# Antibody substitutions at the surface of SdhE

The target, FAD assembly factor SdhE from Alphaproteobacteria: MTSEKLSNRARRLIYQASYTGMKETDLLLGHFAKVHLPDLNDNELDDFEALLKVGDPIIYAWVMEKEPVPMHYNTRVFQLIKKFKKI

The starting antibody Fv: VH: EVQLVESGGGVVQPGGSLRLSCVASGFTVSEYDMNWVRQAPGKGLEWVAFVMGGRNNKYYAESVRGRFTISRDDSKNTVFLQMDSLRPEDTAIYYCAKGPNPDDDDGNPGSFEHWGQGTLVTVSS VL: QSALTQPASVSGSPGQSITISCTGTTSDVGIFLFLSWYQQHPGKAPKAIIFDDDERPSGISNRFSGSKFGNTASLTISGLQAEDEADYYCAALASNREWLFGGGTKVTVL

Predicted complex (target, then binder):
């Protein structure tokens, strides 16, 4: 949180996560990104970026456990998002 | 050279409607975040709305939600602001502002990189 | 969610340095990301002078510098010149996905 200037990639991903389209996912992913992306390594950023590309309705269904998350999206980053959601 | 030219302002009674246009040149509007920012006479800047580049995601300030609609016509390289149910507090100069490409690592997310000259909207009874 | 606070006015003599502050009044995380600064001369449209806390757009003098620490950003104008007399606004993304502008600071060159 108090680290030096964010990388250009982290900065872009925080912006994209804040404006995904749906209010619920914007607020969840945007706030998660602001708190966590400064501390993620490159592999974890890859996982987050891949998740963003899936699309809001699908991500929301996975996080709310309405649909099972596929194995290759069930990453440490995805588990952190679920924990951040508190449900 | 990037240019933005706003038009469509005027005087209208409360409850009326206006449609503002922002014609862009020097870039393709659909690739960049496009914003409306307003300034009431003698007051500061207030963000109004934007449409996200490369997408159709649209966002509004709470003060205008449900009354204003932002849109793009890519064939005319133009951004619009449809303003309905206008109120005296909507009286302002309305600026069109170009933001970055949100998919570009070298962009400056959330910035207002270029501004038009503005168009005046006056809502008075 | 609260506004960005700027002093109403700041003044200085030619050749001096001045600093304009921009402070978020509330934030759970204490971070205002994507902070930018704009200059507006009377009767003119705003012009971007600082992006991303401290980066200058092409064509902006290195007399303008930006910094941010915690919930406060600063714009410094060194070598103050008559043409720097203008209104200055900070802007940042708020936690509610809205963009906030500060109230503006009028810079007077004495």
């Amino acid at each position: 949180m108090t680290s030096e200037k964010l990388s250009n990639r982290a900065r872009r991903l925080i912006y994209q996560a804040s404006y995904t389209g749906m209010k619920e996912t914007d607020l969840l992913l945007g706030h998660f990104a602001k708190v966590h992306l400064p501390d993620l390594n490159d592999n974890e950023l890859d996982d987050f970026e891949a998740l963003l590309k899936v699309g809001d309705p699908i991500i929301y269904a996975w996080v709310m456990e309405k649909e099972p998350v596929p194995m290759h999206y069930n990453t440490r980053v995805f588990q952190l998002i679920k924990k951040f959601k508190k449900i | 050279e990037v240019q933005l030219v706003e038009s469509g302002g005027g005087v209208v009674q409360p409850g009326g409607s206006l449609r503002l246009s922002c014609v862009a040149s020097g870039f393709t509007v659909s690739e960049y975040d496009m914003n409306w920012v307003r300034q009431a006479p003698g007051k500061g800047l207030e963000w109004v709305a934007f449409v996200m580049g490369g997408r159709n995601n649209k966002y509004y300030a709470e003060s205008v939600r449900g009354r204003f609609t932002i849109s793009r016509d890519d064939s005319k390289n133009t951004v619009f602001l449809q303003m309905d149910s206008l109120r005296p507090e909507d009286t302002a100069i309305y600026y069109c502002a170009k933001g970055p490409n949100p998919d570009d690592d070298d962009g400056n997310p959330g910035s207002f990189e270029h501004w038009g000259q503005g168009t005046l909207v006056t809502v008075s009874s | 969610q609260s506004a960005l606070t700027q002093p109403a006015s700041v003044s200085g003599s030619p050749g001096q340095s001045i600093t304009i502050s921009c402070t978020g009044t509330t934030s759970d995380v204490g971070i205002f990301l994507f902070l930018s600064w704009y200059q507006q001369h009377p009767g003119k449209a705003p012009k971007a002078i600082i992006f991303d806390d401290d980066e200058r757009p092409s064509g902006i003098s290195n007399r303008f510098s930006g910094s941010k620490f915690g919930n406060t950003a600063s714009l410094t104008i060194s070598g103050l010149q008559a043409e720097d007399e203008a209104d200055y606004y900070c802007a940042a993304l708020a936690s509610n996905r809205e963009w906030l502008f500060g109230g503006g600071t009028k810079v007077t060159v004495l």

The site comprises helical target residues between Asn8 and Lys34, plus loop residues Lys5, Leu6 and Tyr19 to Gly21. All structures and binding effects here come from computation, with nothing measured in the laboratory.

Numbering is sequential along each chain. Binder residues are labelled heavy or light; all others belong to the target. Each mutant is built from and compared with the template, the best design so far.

## Heavy D33Y, light I31V

Q: Heavy Asp33 hydrogen-bonds to and rests against Tyr15; light Ile31 has no steady contact. Is binding predicted to be better or worse after heavy D33Y and light I31V?

A: Far worse, apparently. No reliable complex emerges. A bulky ring may crowd Tyr15, though neither substitution is tested alone.

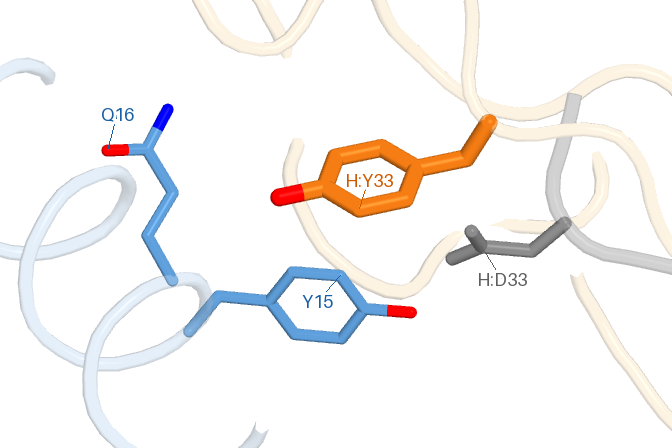
Heavy D33Y near target Tyr15 and Gln16, with old side chains gray, new ones orange and target residues blue. Each close-up shows one of several predicted models, with close polar atoms joined by dashes; only those that persist from model to model count as bonds in the text.

## Heavy D33Y, light L93R

Q: Heavy Asp33 bonds to Tyr15, and light Leu93 lies against Tyr19. What happens to predicted binding with heavy D33Y and light L93R?

A: It likely drops sharply. Again the binder cannot be placed confidently. The shared D33Y is suspect, but a charge at a hydrophobic contact could also hurt.

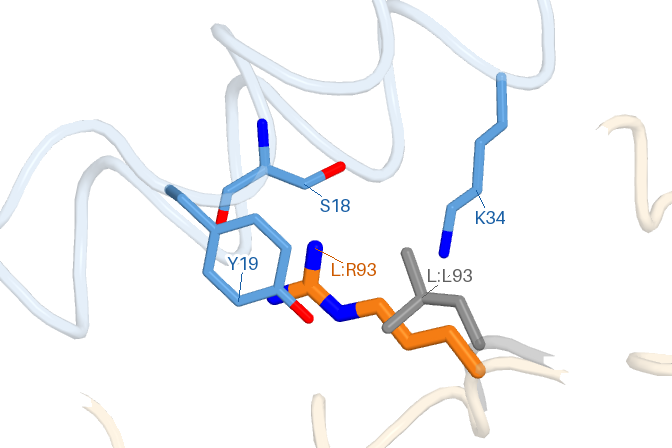
Light L93R, laid onto the earlier design's pose, near target Ser18, Tyr19 and Lys34.

## Heavy P109W, light L33Y

Q: Heavy Pro109 touches Tyr15, and light Leu33 touches Lys34. Sort heavy P109W with light L33Y by prediction: stronger binder, weaker binder, or no change?

A: Weaker binder. The tryptophan covers Arg12 and Tyr15, while the tyrosine meets Leu6, Ile14 and Lys34, bonding to the last one's backbone. Heavy Asn57 loses its Thr20 bond, so the added bulk may shift the fit.

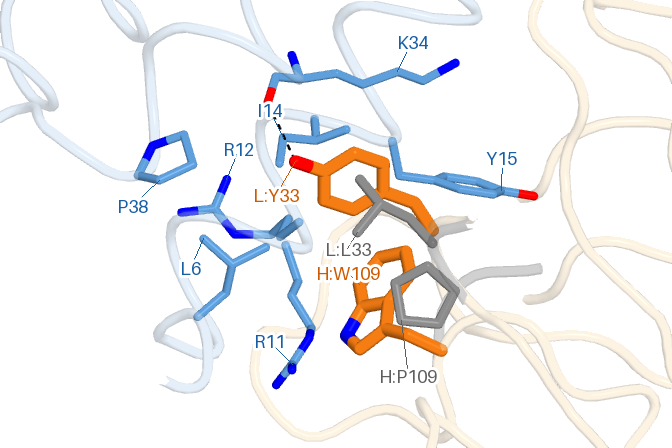
Light L33Y and heavy P109W near target Leu6, Arg12, Tyr15 and Lys34.

## Heavy N108D, light L35F

Q: Heavy Asn108 grazes Arg11; light Leu35 makes no lasting contact. What would you anticipate from heavy N108D with light L35F?

A: A large predicted decline. Neither new residue engages the target, while heavy Asn57 releases Thr20 and light Arg97 leaves Leu27. These losses hardly explain so large a fall; altered loop shape is possible.

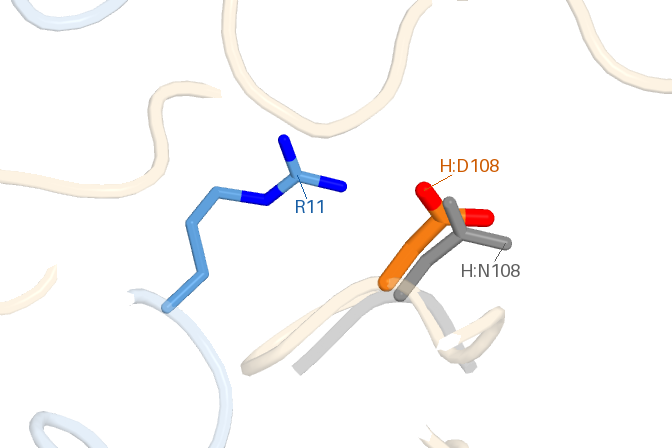
Heavy N108D near target Arg11.

## Heavy F50L, light S95K

Q: Heavy Phe50 rests on Tyr19; light Ser95 brushes Leu27 and Lys34. Is heavy F50L with light S95K deleterious to modelled binding?

A: Yes, deleterious. The leucine still meets Tyr19 and the lysine reaches His31, but heavy Met52, Asn57 and Tyr59 lose contacts with Tyr15, Thr20 and Asp26, respectively. That disturbance may outweigh gains elsewhere.

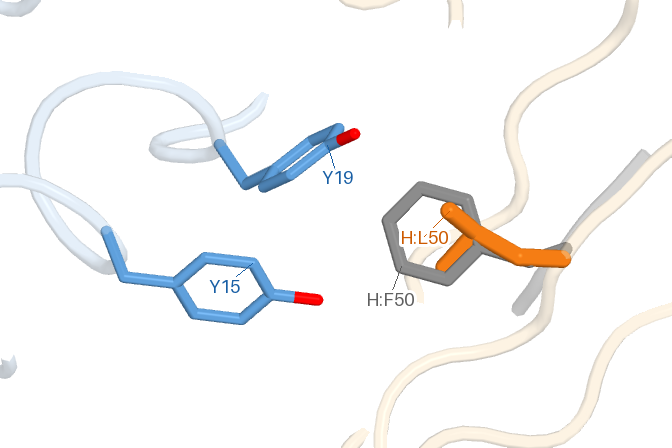
Heavy F50L near target Tyr15 and Tyr19.

## Heavy D103Y, heavy G110Y

Q: Heavy Asp103 hydrogen-bonds to Gln16, and heavy Gly110 skims Tyr15. After heavy D103Y and G110Y, is the mutant a worse predicted binder than the template?

A: Yes, it is expected to bind worse. Heavy Tyr103 merely leans on Gln16. Heavy Tyr110 contacts Arg11, Tyr15 and the Arg12 backbone, but heavy Asn57 loses both its bonds to the target loop. The new rings may displace useful polar contacts.

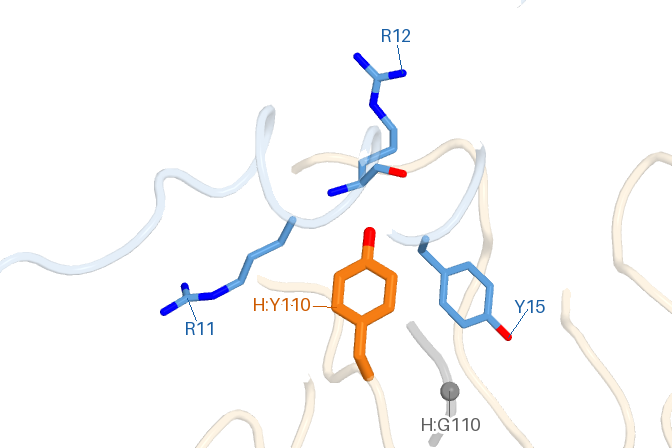
Heavy G110Y near target Arg11, Arg12 and Tyr15.

## Light F32Y, light L93M

Q: Light Phe32 has no steady contact, and light Leu93 touches Tyr19. Would modelled binding be better or worse after light F32Y and L93M?

A: Better, and this mutant becomes the template. The methionine spans Ser18 and Tyr19, light Leu33 gains Leu6, and the tyrosine makes no steady contact. A flexible, uncharged chain plausibly suits this spot, though the credit belongs to the pair.

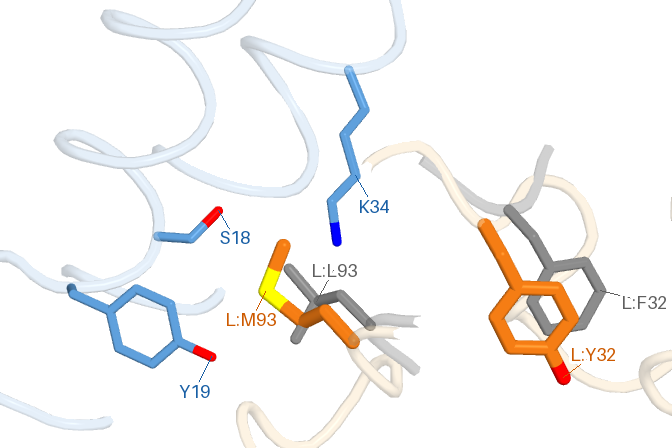
Light L93M and F32Y near target Ser18, Tyr19 and Lys34.

## Heavy Y59H, light F34K

Q: Heavy Tyr59 lies against Tyr19 and Asp26, bonding to Asp26 and the Gly21 backbone. Light Phe34 covers Arg11, Ile14 and Tyr15. How does predicted binding respond to heavy Y59H with light F34K?

A: It likely falls steeply. No dependable pose is found. Histidine may be too short for those bonds, and lysine replaces a hydrophobic ring with a positive charge near Arg11.

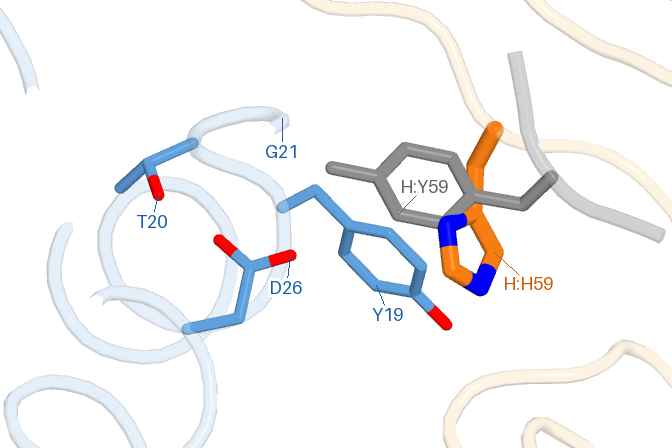
Heavy Y59H near target Tyr19, Thr20, Gly21 and Asp26.

## Heavy D106N, heavy P109L

Q: Heavy Asp106 grazes Asn8, and heavy Pro109 touches Tyr15. Which predicted bin fits heavy D106N with P109L: stronger, weaker or unchanged?

A: Stronger binder, so both carry forward. The asparagine still only grazes Asn8, whereas the leucine reaches Arg12 as well as Tyr15; light Met93 also gains Tyr15. Leucine may fill this space without tryptophan's bulk.

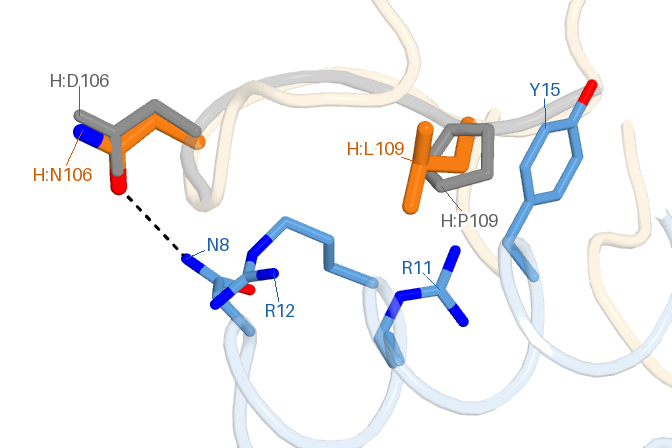
Heavy P109L and D106N near target Asn8, Arg11, Arg12 and Tyr15.

## Heavy D104T, heavy D105E

Q: Heavy Asp104 brushes Arg12. Heavy Asp105 forms a salt bridge with Arg12, touches Arg9 and bonds to Asn8 through its backbone. If you tried heavy D104T with D105E, what would you expect?

A: A decline in predicted binding. Both new residues bond to Arg12 through their backbones, and heavy Asn106 gains contacts, but the salt bridge disappears. Glutamate keeps the charge yet may be too long to position it.

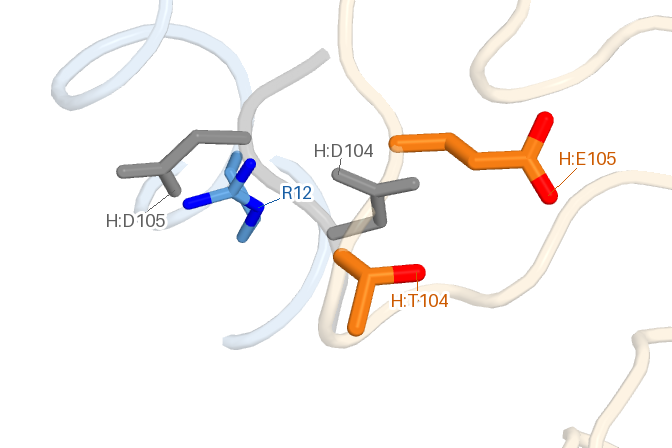
Heavy D105E and D104T near target Arg12, with the old binder laid onto the new pose.

## Heavy D33N, light R97H

Q: Heavy Asp33 bonds to Tyr15. Light Arg97 pairs with Asp26, contacts Tyr19, Lys23 and Leu27, and bonds to Tyr19 through its backbone. Is heavy D33N with light R97H predicted to harm binding?

A: Yes, it is deleterious. The asparagine keeps the Tyr15 bond but packs less. The histidine adds bonds to Lys34 and the Ser18 backbone, yet gives up Lys23 and the Asp26 salt bridge. Losing that charge pair is a plausible cause.

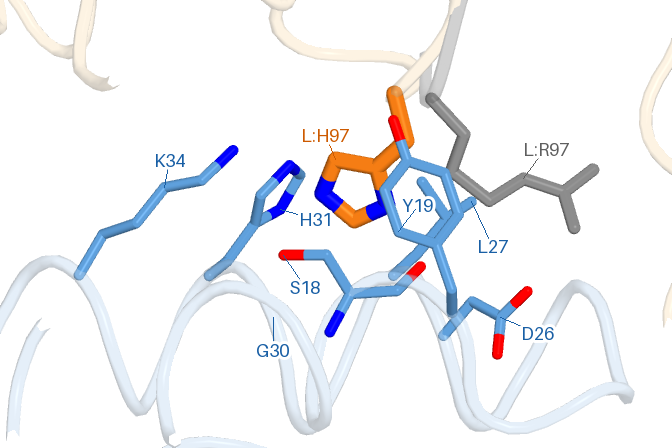
Light R97H near target Ser18, Tyr19, Asp26 and Lys34.

## Heavy L109P, light R97T

Q: Heavy Leu109 covers Arg12 and Tyr15, while light Arg97 reaches from Tyr19 to Lys23, Asp26 and Leu27. Does heavy L109P with light R97T leave a worse predicted binder than the template?

A: Yes, much worse. The proline retains only Tyr15, and the threonine only Tyr19. Both mutants lacking light Arg97 lose the Asp26 salt bridge, suggesting its length and charge matter, although reverting the leucine may contribute.

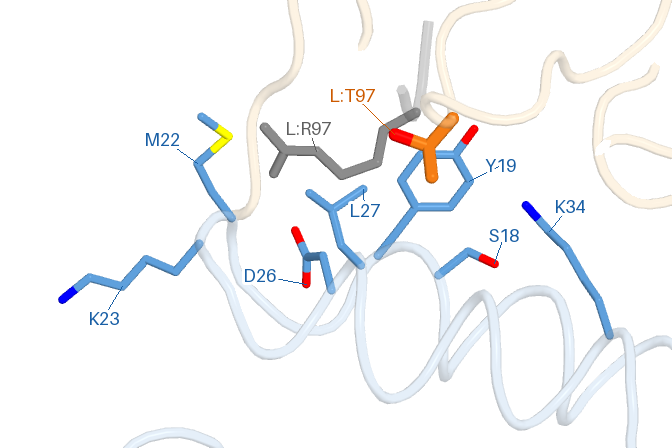
Light R97T near target Tyr19, Lys23, Asp26 and Leu27.

## Heavy D105S, heavy G110A

Q: Heavy Asp105 engages Asn8, Arg9 and Arg12; heavy Gly110 skims Tyr15. Is binding expected to be better or worse after heavy D105S and G110A?

A: Worse, apparently. The serine scarcely reaches Arg12, and the alanine has no steady contact. The light chain also loses its salt bridges to Lys5. As with glutamate, the missing Arg12 salt bridge may be responsible.

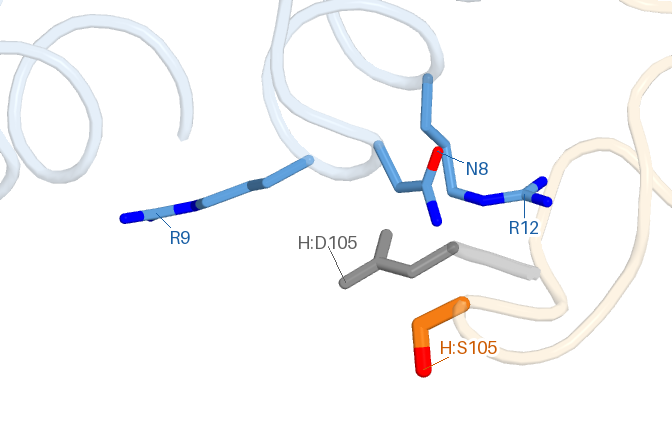
Heavy D105S near target Asn8, Arg9 and Arg12.

## Heavy N106S, light D52W

Q: Heavy Asn106 grazes Asn8; light Asp52 forms salt bridges with Lys5 and Arg11. What happens to modelled binding with heavy N106S and light D52W?

A: It likely stays put, and the template is kept. The serine still grazes Asn8. The tryptophan lies against Leu6 and Arg11, while light Glu55 picks up the Arg11 salt bridge, perhaps compensating for the lost acid.

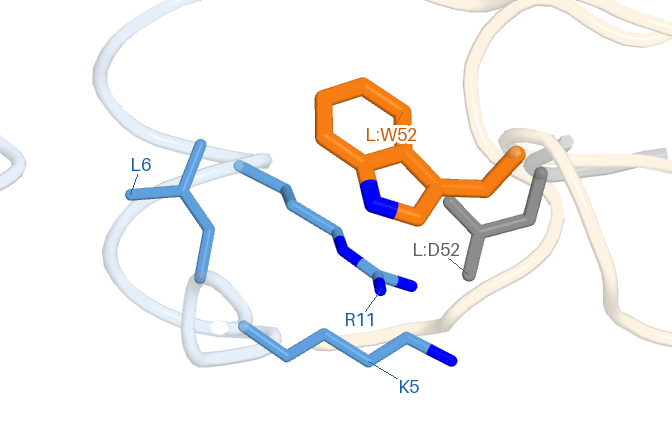
Light D52W near target Lys5, Leu6 and Arg11.

## Light I31F, light L33D

Q: Light Ile31 has no steady contact, and light Leu33 touches Lys34. Sort light I31F with L33D: predicted stronger, weaker or unchanged?

A: Stronger binder, and it becomes the template. The phenylalanine rests on His31 and bonds to Lys34 through its backbone; the aspartate only brushes Leu6, Arg11 and Lys34. Light Tyr32 now meets Ile14 and hydrogen-bonds to Ser18. The loop appears to settle more closely, outweighing small losses elsewhere.

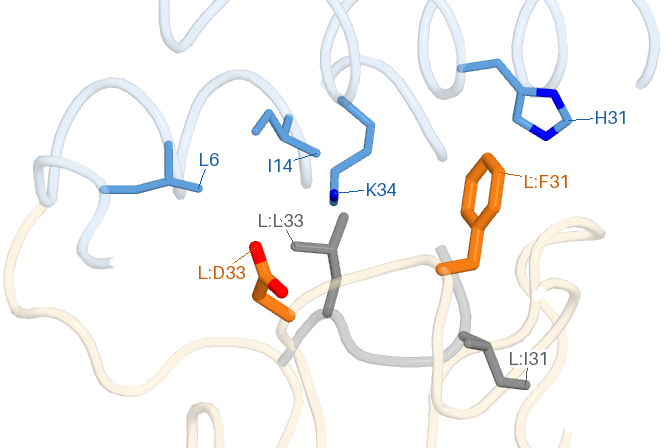
Light L33D and I31F near target Leu6, Ile14, His31 and Lys34.

## Heavy Y59S, light F31L

Q: Heavy Tyr59 engages Tyr19, Gly21 and Asp26; light Phe31 engages His31 and Lys34. What would you anticipate from heavy Y59S with light F31L?

A: A steep predicted decline, with no trustworthy pose. Light position 31 held an aliphatic residue in earlier templates, so suspicion falls on heavy 59, where serine, like histidine, lacks tyrosine's reach.

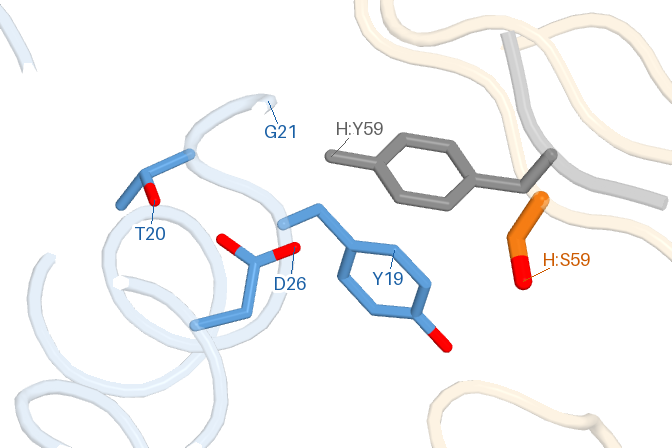
Heavy Y59S near target Tyr19, Thr20, Gly21 and Asp26.

## The resulting design

The best design carries heavy D106N and P109L with light I31F, F32Y, L33D and L93M. It has a confident modelled interface and is predicted to bind far better than the start.

Its sequence: VH: EVQLVESGGGVVQPGGSLRLSCVASGFTVSEYDMNWVRQAPGKGLEWVAFVMGGRNNKYYAESVRGRFTISRDDSKNTVFLQMDSLRPEDTAIYYCAKGPNPDDDNGNLGSFEHWGQGTLVTVSS VL: QSALTQPASVSGSPGQSITISCTGTTSDVGFYDFLSWYQQHPGKAPKAIIFDDDERPSGISNRFSGSKFGNTASLTISGLQAEDEADYYCAAMASNREWLFGGGTKVTVL

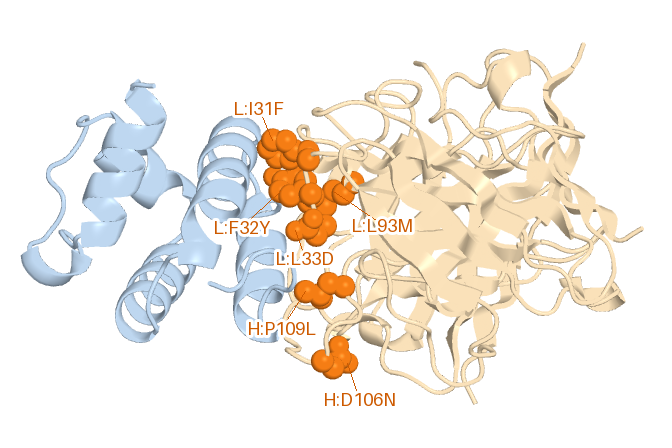
The whole final complex, target pale blue and binder pale orange, with side chains that differ from the start as orange spheres.

## What SdhE wants from a binder

Because substitutions come in pairs, single-position preferences are inferences. Around target Tyr15 and Tyr19, the predictions favor a small hydrogen-bonding aspartate at heavy 33, aromatic rings at heavy 50 and light 34, and medium hydrophobic chains at heavy 109 and light 93. Along the target's loop and Asp26, they favor heavy Asn57, heavy Tyr59 and the long, positive light Arg97.

Target Arg12 appears to prefer aspartate specifically at heavy 105. Lys5 and Arg11 pair with light-chain acids, though light Asp52 seems replaceable. Rings at light 31 and 32, alongside aspartate at light 33, extend the interface over Ile14, Ser18, His31 and Lys34.

The predictions argue against large aromatics at heavy 33, 109 or 110, positive charges at light 34 or 93, and shorter side chains at heavy 59 or light 97. They also disfavor added bulk that comes at the cost of existing hydrogen bonds to the target's loop.